# Mutating a minibinder against DNA topoisomerase

Our target, from DNA topoisomerase (ATP-hydrolyzing): MIQLFVAHRHEVLIRKTKYELQQAEKRAHILEGLIIALNNLDAVIELIRGSRTPEDARNGLINNFNLSEIQAKAILDLRLQKLTGLEMDKN

Our starting minibinder, 94 residues long: SDAIVDFLAALAAAALQMLLAILDDGGDPDEDLYSAAEKLIEFPAEESEDHEFNREYRELAKQLQDAAKKNDSEAAKKILKQLIEIIDEFLEDE

Co-folded model of the target and the binder:
Amino acid sequence: MIQLFVAHRHEVLIRKTKYELQQAEKRAHILEGLIIALNNLDAVIELIRGSRTPEDARNGLINNFNLSEIQAKAILDLRLQKLTGLEMDKN
Amino acid sequence: SDAIVDFLAALAAAALQMLLAILDDGGDPDEDLYSAAEKLIEFPAEESEDHEFNREYRELAKQLQDAAKKNDSEAAKKILKQLIEIIDEFLEDE
């Protein structure tokens, strides 16, 4: 059994340059997924509408558009975030 | 339909918020980020029937393109905040 040292994975000595690069790469990866959705908008909307469950929609996005799980999750969370964001519009 | 326009607006807002976060962290936006911004300009304005929103969105998106050409991160951040705000107002009125 591989023990994941969760405390060591979460306890990052922040080396400003490396940490900033990793965060930028993660955001860029998600943004690439959003761009793919925008470039295939009609197909993405049709897939989401035709899916029986959020899991089916996520798997469909991954398989049909070569998205990562993180990217597919970000796209699907948009609907929930905007609905929740209207209720959580605090700033 | 209205639901499609709302999804497009939400998708654009999420992408703009991510781009803004990259710029706020002092990131150096590359061609892919500004290409994403160009793509975002097209979608809500083409699908919405709210002509005032469409005009306002297109004006700000053009300013964002100009800021991107100049590699002007501070102008880009200001414009991104304005774009996000008008999208949020558009979604609240729905």

Let's begin with the site. It is mostly helical and hydrophobic, lined by target residues such as Leu31, Leu34, Leu38, Leu41 and Ile45, with Leu78 supplied by a loop. The target's charges here include Arg27, Asp42 and Arg49. The binder lays its first helix along this surface, with its second alongside.

Every structure and outcome we discuss is computed, and none is measured experimentally. Each candidate adds a mutation to the best design so far.

## p.Phe7Tyr

We start in the binder's first helix, adding a hydroxyl to Phe7, which rests against target Ile45. The prediction flags p.Phe7Tyr for a possible affinity loss. No reliable pose emerges, so the cost of burying a polar group is only a guess at the cause. We keep phenylalanine.

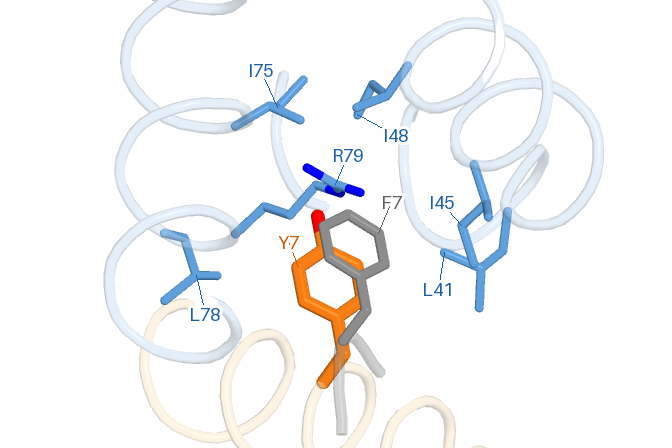
Here is p.Phe7Tyr, with the old side chain gray, the new one orange, and target residues including Leu41, Ile45 and Ile48 blue. Throughout, dashed lines are the polar contacts of just the one model drawn; the discussion ignores those that don't recur across predictions.

## p.Asp25Glu

Farther along that helix, binder Asp25 forms a salt bridge with target Arg27. Introducing the longer glutamate keeps predicted affinity about the same. The bridge survives, suggesting that either acid can reach, while a few contacts elsewhere rearrange. Aspartate stays.

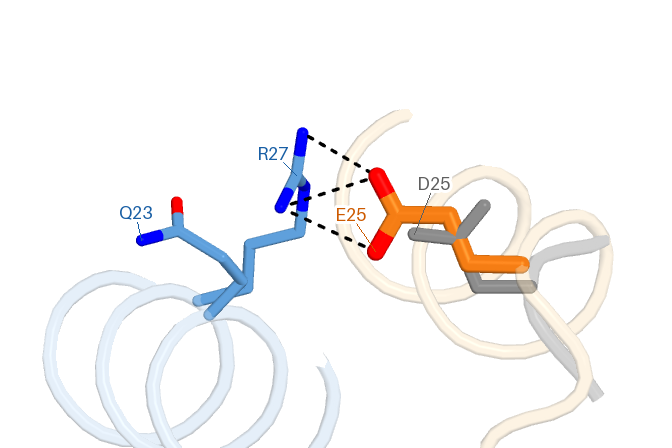
We see p.Asp25Glu beside target Gln23 and Arg27.

## p.Phe7Met

Back at binder Phe7, we swap the ring touching target Ile45 for a flexible chain. For this variant, predicted affinity stays level with the best design so far. Hydrophobic character may be enough here, but the pose is too uncertain to say. We retain phenylalanine.

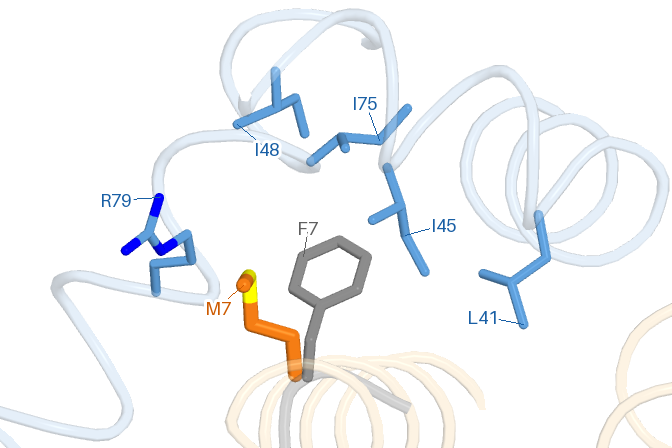
The p.Phe7Met variant is laid onto the earlier pose, near target Leu41, Ile45 and Ile48.

## p.Ile4Arg

Near the start of the first helix, binder Ile4 contacts target Ile45 and Arg49. Now we put a positive charge there. Against the best design so far, p.Ile4Arg wins on predicted affinity by a wide margin.

Arginine still touches target Ile45 and makes a salt bridge to target Asp42, which plausibly drives the gain. The pose also shifts, shedding some contacts with target Leu34, Ile35 and Leu38, so the bridge may not be the whole story. We carry Arg4 forward.

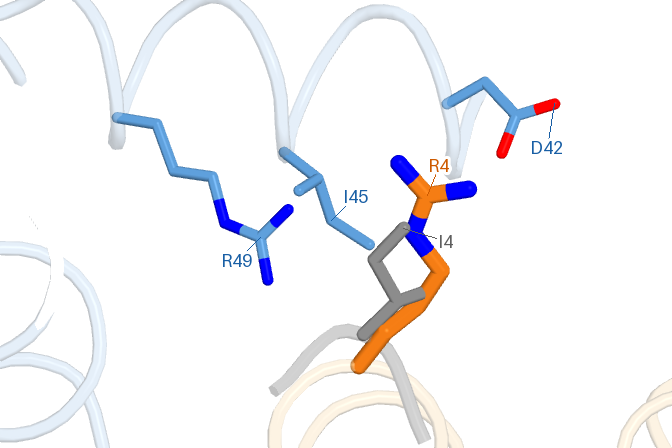
This is p.Ile4Arg with target Asp42, Ile45 and Arg49.

## p.Leu11Tyr

Binder Leu11, midway along the helix, nestles among target Ala37, Leu38 and Leu78. Changing it to tyrosine appears severely detrimental to predicted binding. We have no trustworthy pose, though a bulky ring may simply not fit. Leucine stays.

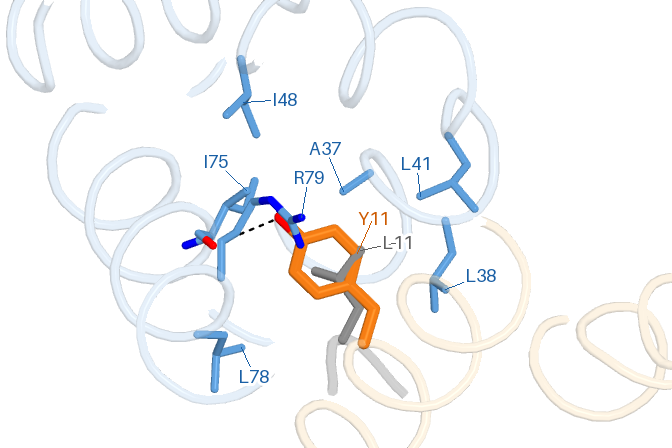
Target residues around p.Leu11Tyr include Ala37, Leu38 and Leu78.

## p.Arg4Lys

Binder Arg4 pairs with target Asp42 and leans on target Ile45. Following p.Arg4Lys, predicted affinity decreases relative to the best design so far. Yet lysine keeps both interactions and also touches target Leu41. Perhaps arginine's broad guanidinium group offers better hydrogen-bond geometry than a single amine. We keep arginine.

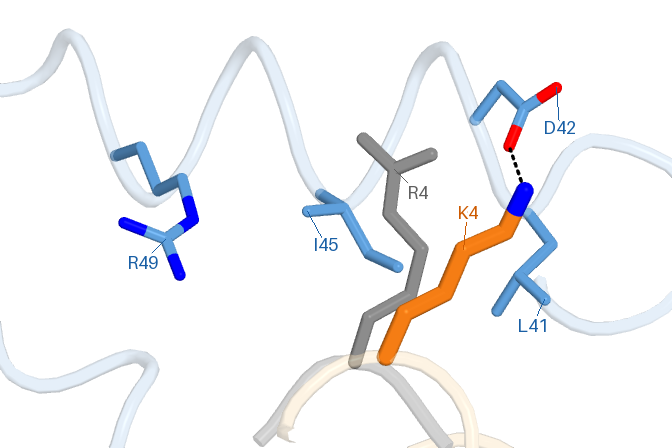
We see p.Arg4Lys beside target Leu41, Asp42 and Ile45.

## p.Glu94Gln

Next we neutralize the side chain of Glu94, the binder's terminal loop residue, which has no lasting contact with the target. The prediction flags a possible affinity gain. Glutamine makes no lasting contact either, so the interface doesn't explain the improvement. We carry Gln94 forward.

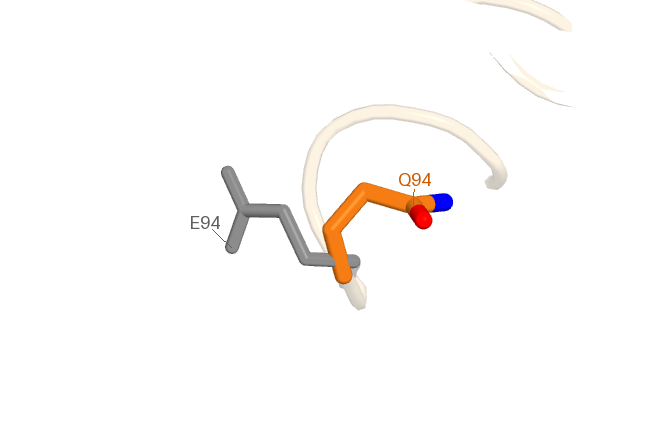
Here is p.Glu94Gln, with no target residue near enough to draw.

## p.Ala12Ile

Binder Ala12, in the first helix, only grazes target Leu38. Introducing p.Ala12Ile raises predicted affinity. Isoleucine now packs against that leucine, probably filling hydrophobic space that a methyl group leaves open. Ile12 joins the design.

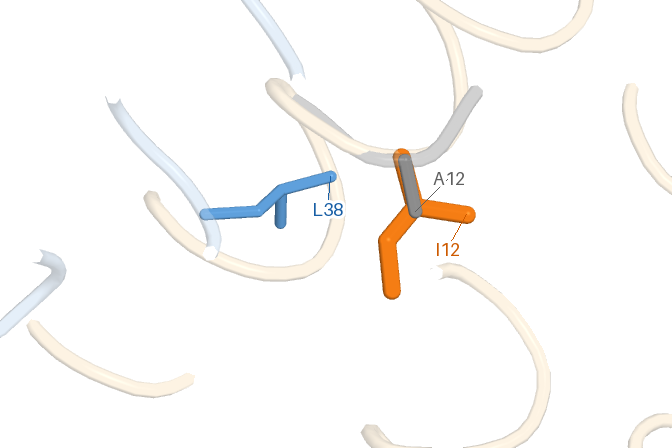
This is p.Ala12Ile next to target Leu38.

## p.Glu92Ala

In the binder's fourth helix, Glu92 has no regular partner on the target. For the p.Glu92Ala variant, predicted affinity stays level. Alanine finds no partner either, and removing an acid near the terminus is apparently no general recipe. We keep glutamate.

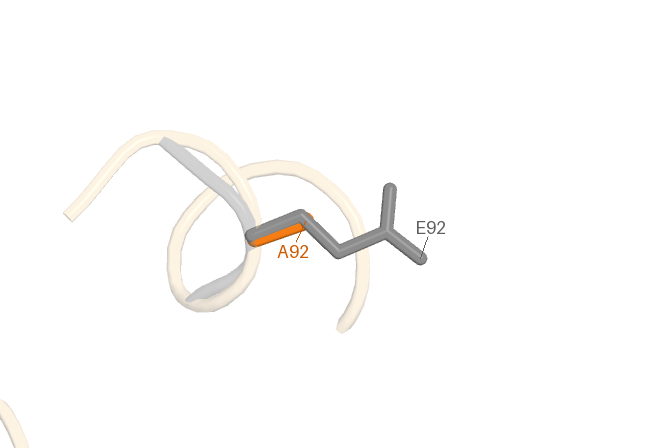
For p.Glu92Ala, the old binder is laid onto the new pose, with no target residue near enough to draw.

## p.Leu11Phe

We return to binder Leu11, among target Ala37, Leu38 and Leu78, with a ring that has no hydroxyl. Against the best design so far, p.Leu11Phe loses heavily on predicted affinity.

Notice that phenylalanine keeps those neighbors and adds target Leu41, Val44 and Ile75. Meanwhile, binder Phe7 loses its hold on target Leu41 and Val44. The rings may compete for space, and excess bulk would account for the tyrosine result too. Leucine stays.

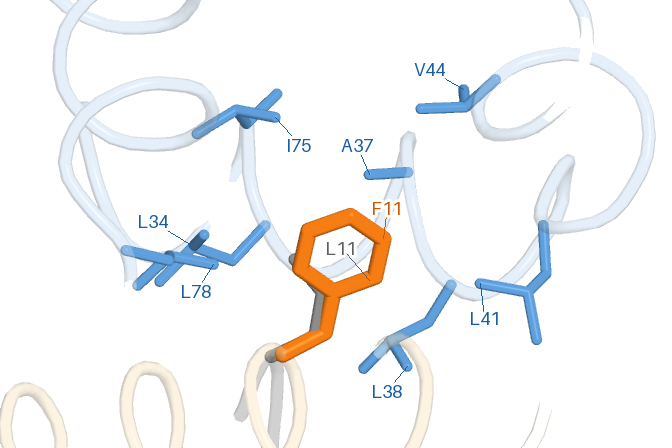
We see p.Leu11Phe amid target Ala37, Leu38, Leu41, Val44, Ile75 and Leu78.

## p.Arg4Met

Binder Arg4 now lies against target Leu41 and Ile45 while bridging to target Asp42. Substituting methionine, long but uncharged, appears strongly detrimental to predicted binding. Of those contacts only Ile45 remains, and binder Phe7 loses touch with target Val44. This supports the idea that the salt bridge matters, and we keep arginine.

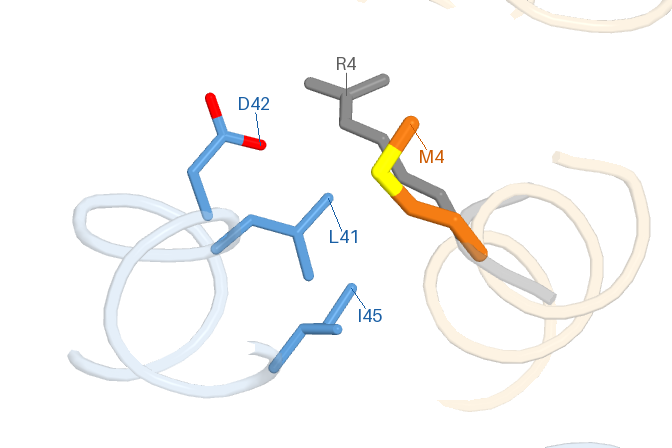
Here is p.Arg4Met with target Leu41, Asp42 and Ile45.

## p.Leu19Ile

Binder Leu19 sits in the first helix without consistently touching the target. Following p.Leu19Ile, predicted affinity is maintained. Isoleucine reaches target Leu31, but binder Phe7 loses contact with target Ile48, so the changes may cancel. We retain leucine.

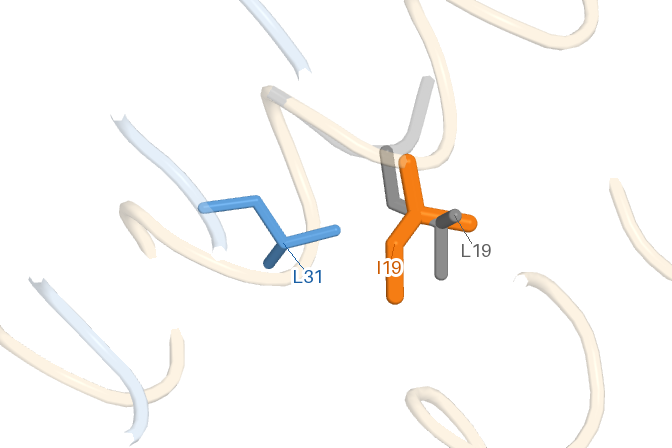
This is p.Leu19Ile beside target Leu31.

## p.Met18Leu

Next door, binder Met18 lies across target Arg27, Ile30 and Leu31. The prediction flags p.Met18Leu as possibly neutral for affinity. Leucine keeps the same partners, suggesting that either hydrophobic chain serves, and binder Leu11 picks up target Leu34 without evident benefit. Methionine stays.

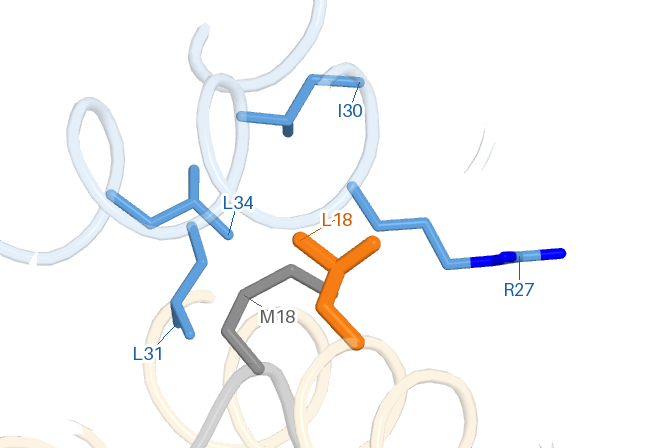
Target Arg27, Ile30, Leu31 and Leu34 appear with p.Met18Leu.

## p.Ala36Asn

Over in the second helix, binder Ala36 just brushes target Ile35. Introducing polar asparagine leaves predicted affinity about where it is. The new side chain only skims target Leu31 and Ile35, probably too lightly to help or hurt. We keep alanine.

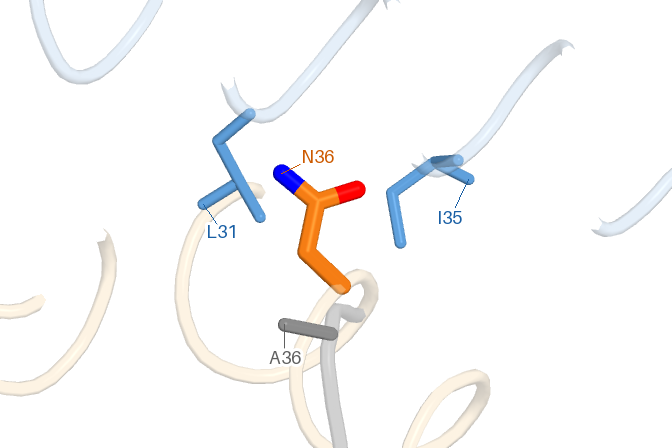
We see p.Ala36Asn near target Leu31 and Ile35.

## p.Asp25Tyr

Now we replace binder Asp25, the salt-bridge partner of target Arg27, with an aromatic residue. For this variant, predicted affinity holds level. Tyrosine gives up the bridge and settles against target Glu20, Leu21 and Ala24, while binder Arg4 loses touch with target Leu41. The new packing may offset those losses. Aspartate stays.

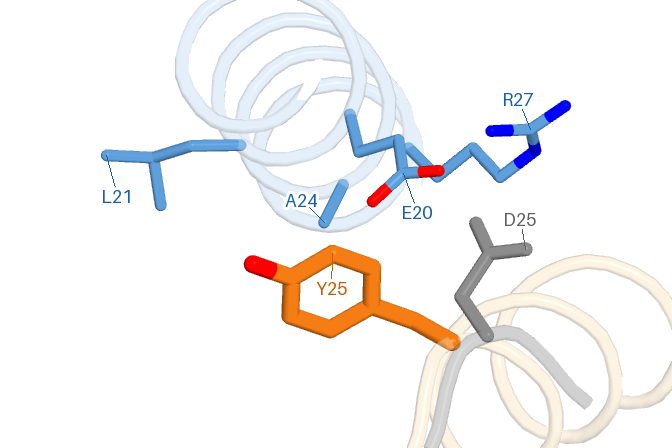
Here is p.Asp25Tyr with target Glu20, Leu21, Ala24 and Arg27.

## p.Ala15Tyr

Binder Ala15, in the first helix, sets its methyl group against target Leu34. Against the best design so far, p.Ala15Tyr loses on predicted affinity by a large margin. Tyrosine contacts target Leu31 and Ile35 instead, and binder Ile22 parts from target Ala28. The ring likely keeps the helix from sitting close. We keep alanine.

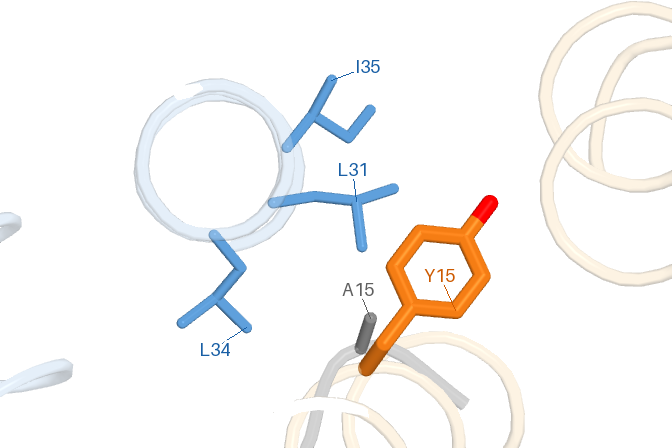
This is p.Ala15Tyr beside target Leu31, Leu34 and Ile35.

## The resulting design: p.Ile4Arg, p.Ala12Ile and p.Glu94Gln

Our best design overall carries these three mutations and is predicted to bind far better than the starting one, with a confidently modelled interface.

Its sequence: SDARVDFLAALIAAALQMLLAILDDGGDPDEDLYSAAEKLIEFPAEESEDHEFNREYRELAKQLQDAAKKNDSEAAKKILKQLIEIIDEFLEDQ

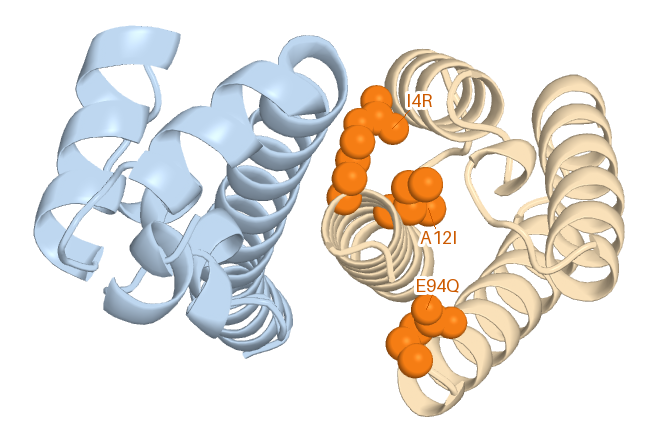
The whole complex has the target in pale blue and the binder in pale orange, with the side chains from p.Ile4Arg, p.Ala12Ile and p.Glu94Gln as orange spheres.

## What this target wants

The predictions favor a binder whose first helix fits a hydrophobic face closely to the target, anchored by arginine at position 4 against target Asp42. Lysine does less well there despite its charge, and isoleucine and methionine do far worse.

Along that binder face, they favor phenylalanine at 7 (or, less certainly, methionine), leucine at 11, isoleucine at 12 to reach target Leu38, a small alanine at 15, and methionine or leucine at 18. Binder positions 19, 25, 36 and 92 tolerate the changes tried, and glutamine at 94 is favored for reasons the contacts don't reveal.

They warn against aromatic bulk at binder positions 11 and 15, and against tyrosine at 7. A larger side chain seems to help where there is a gap to fill, but touching more of the target does not by itself improve predicted binding.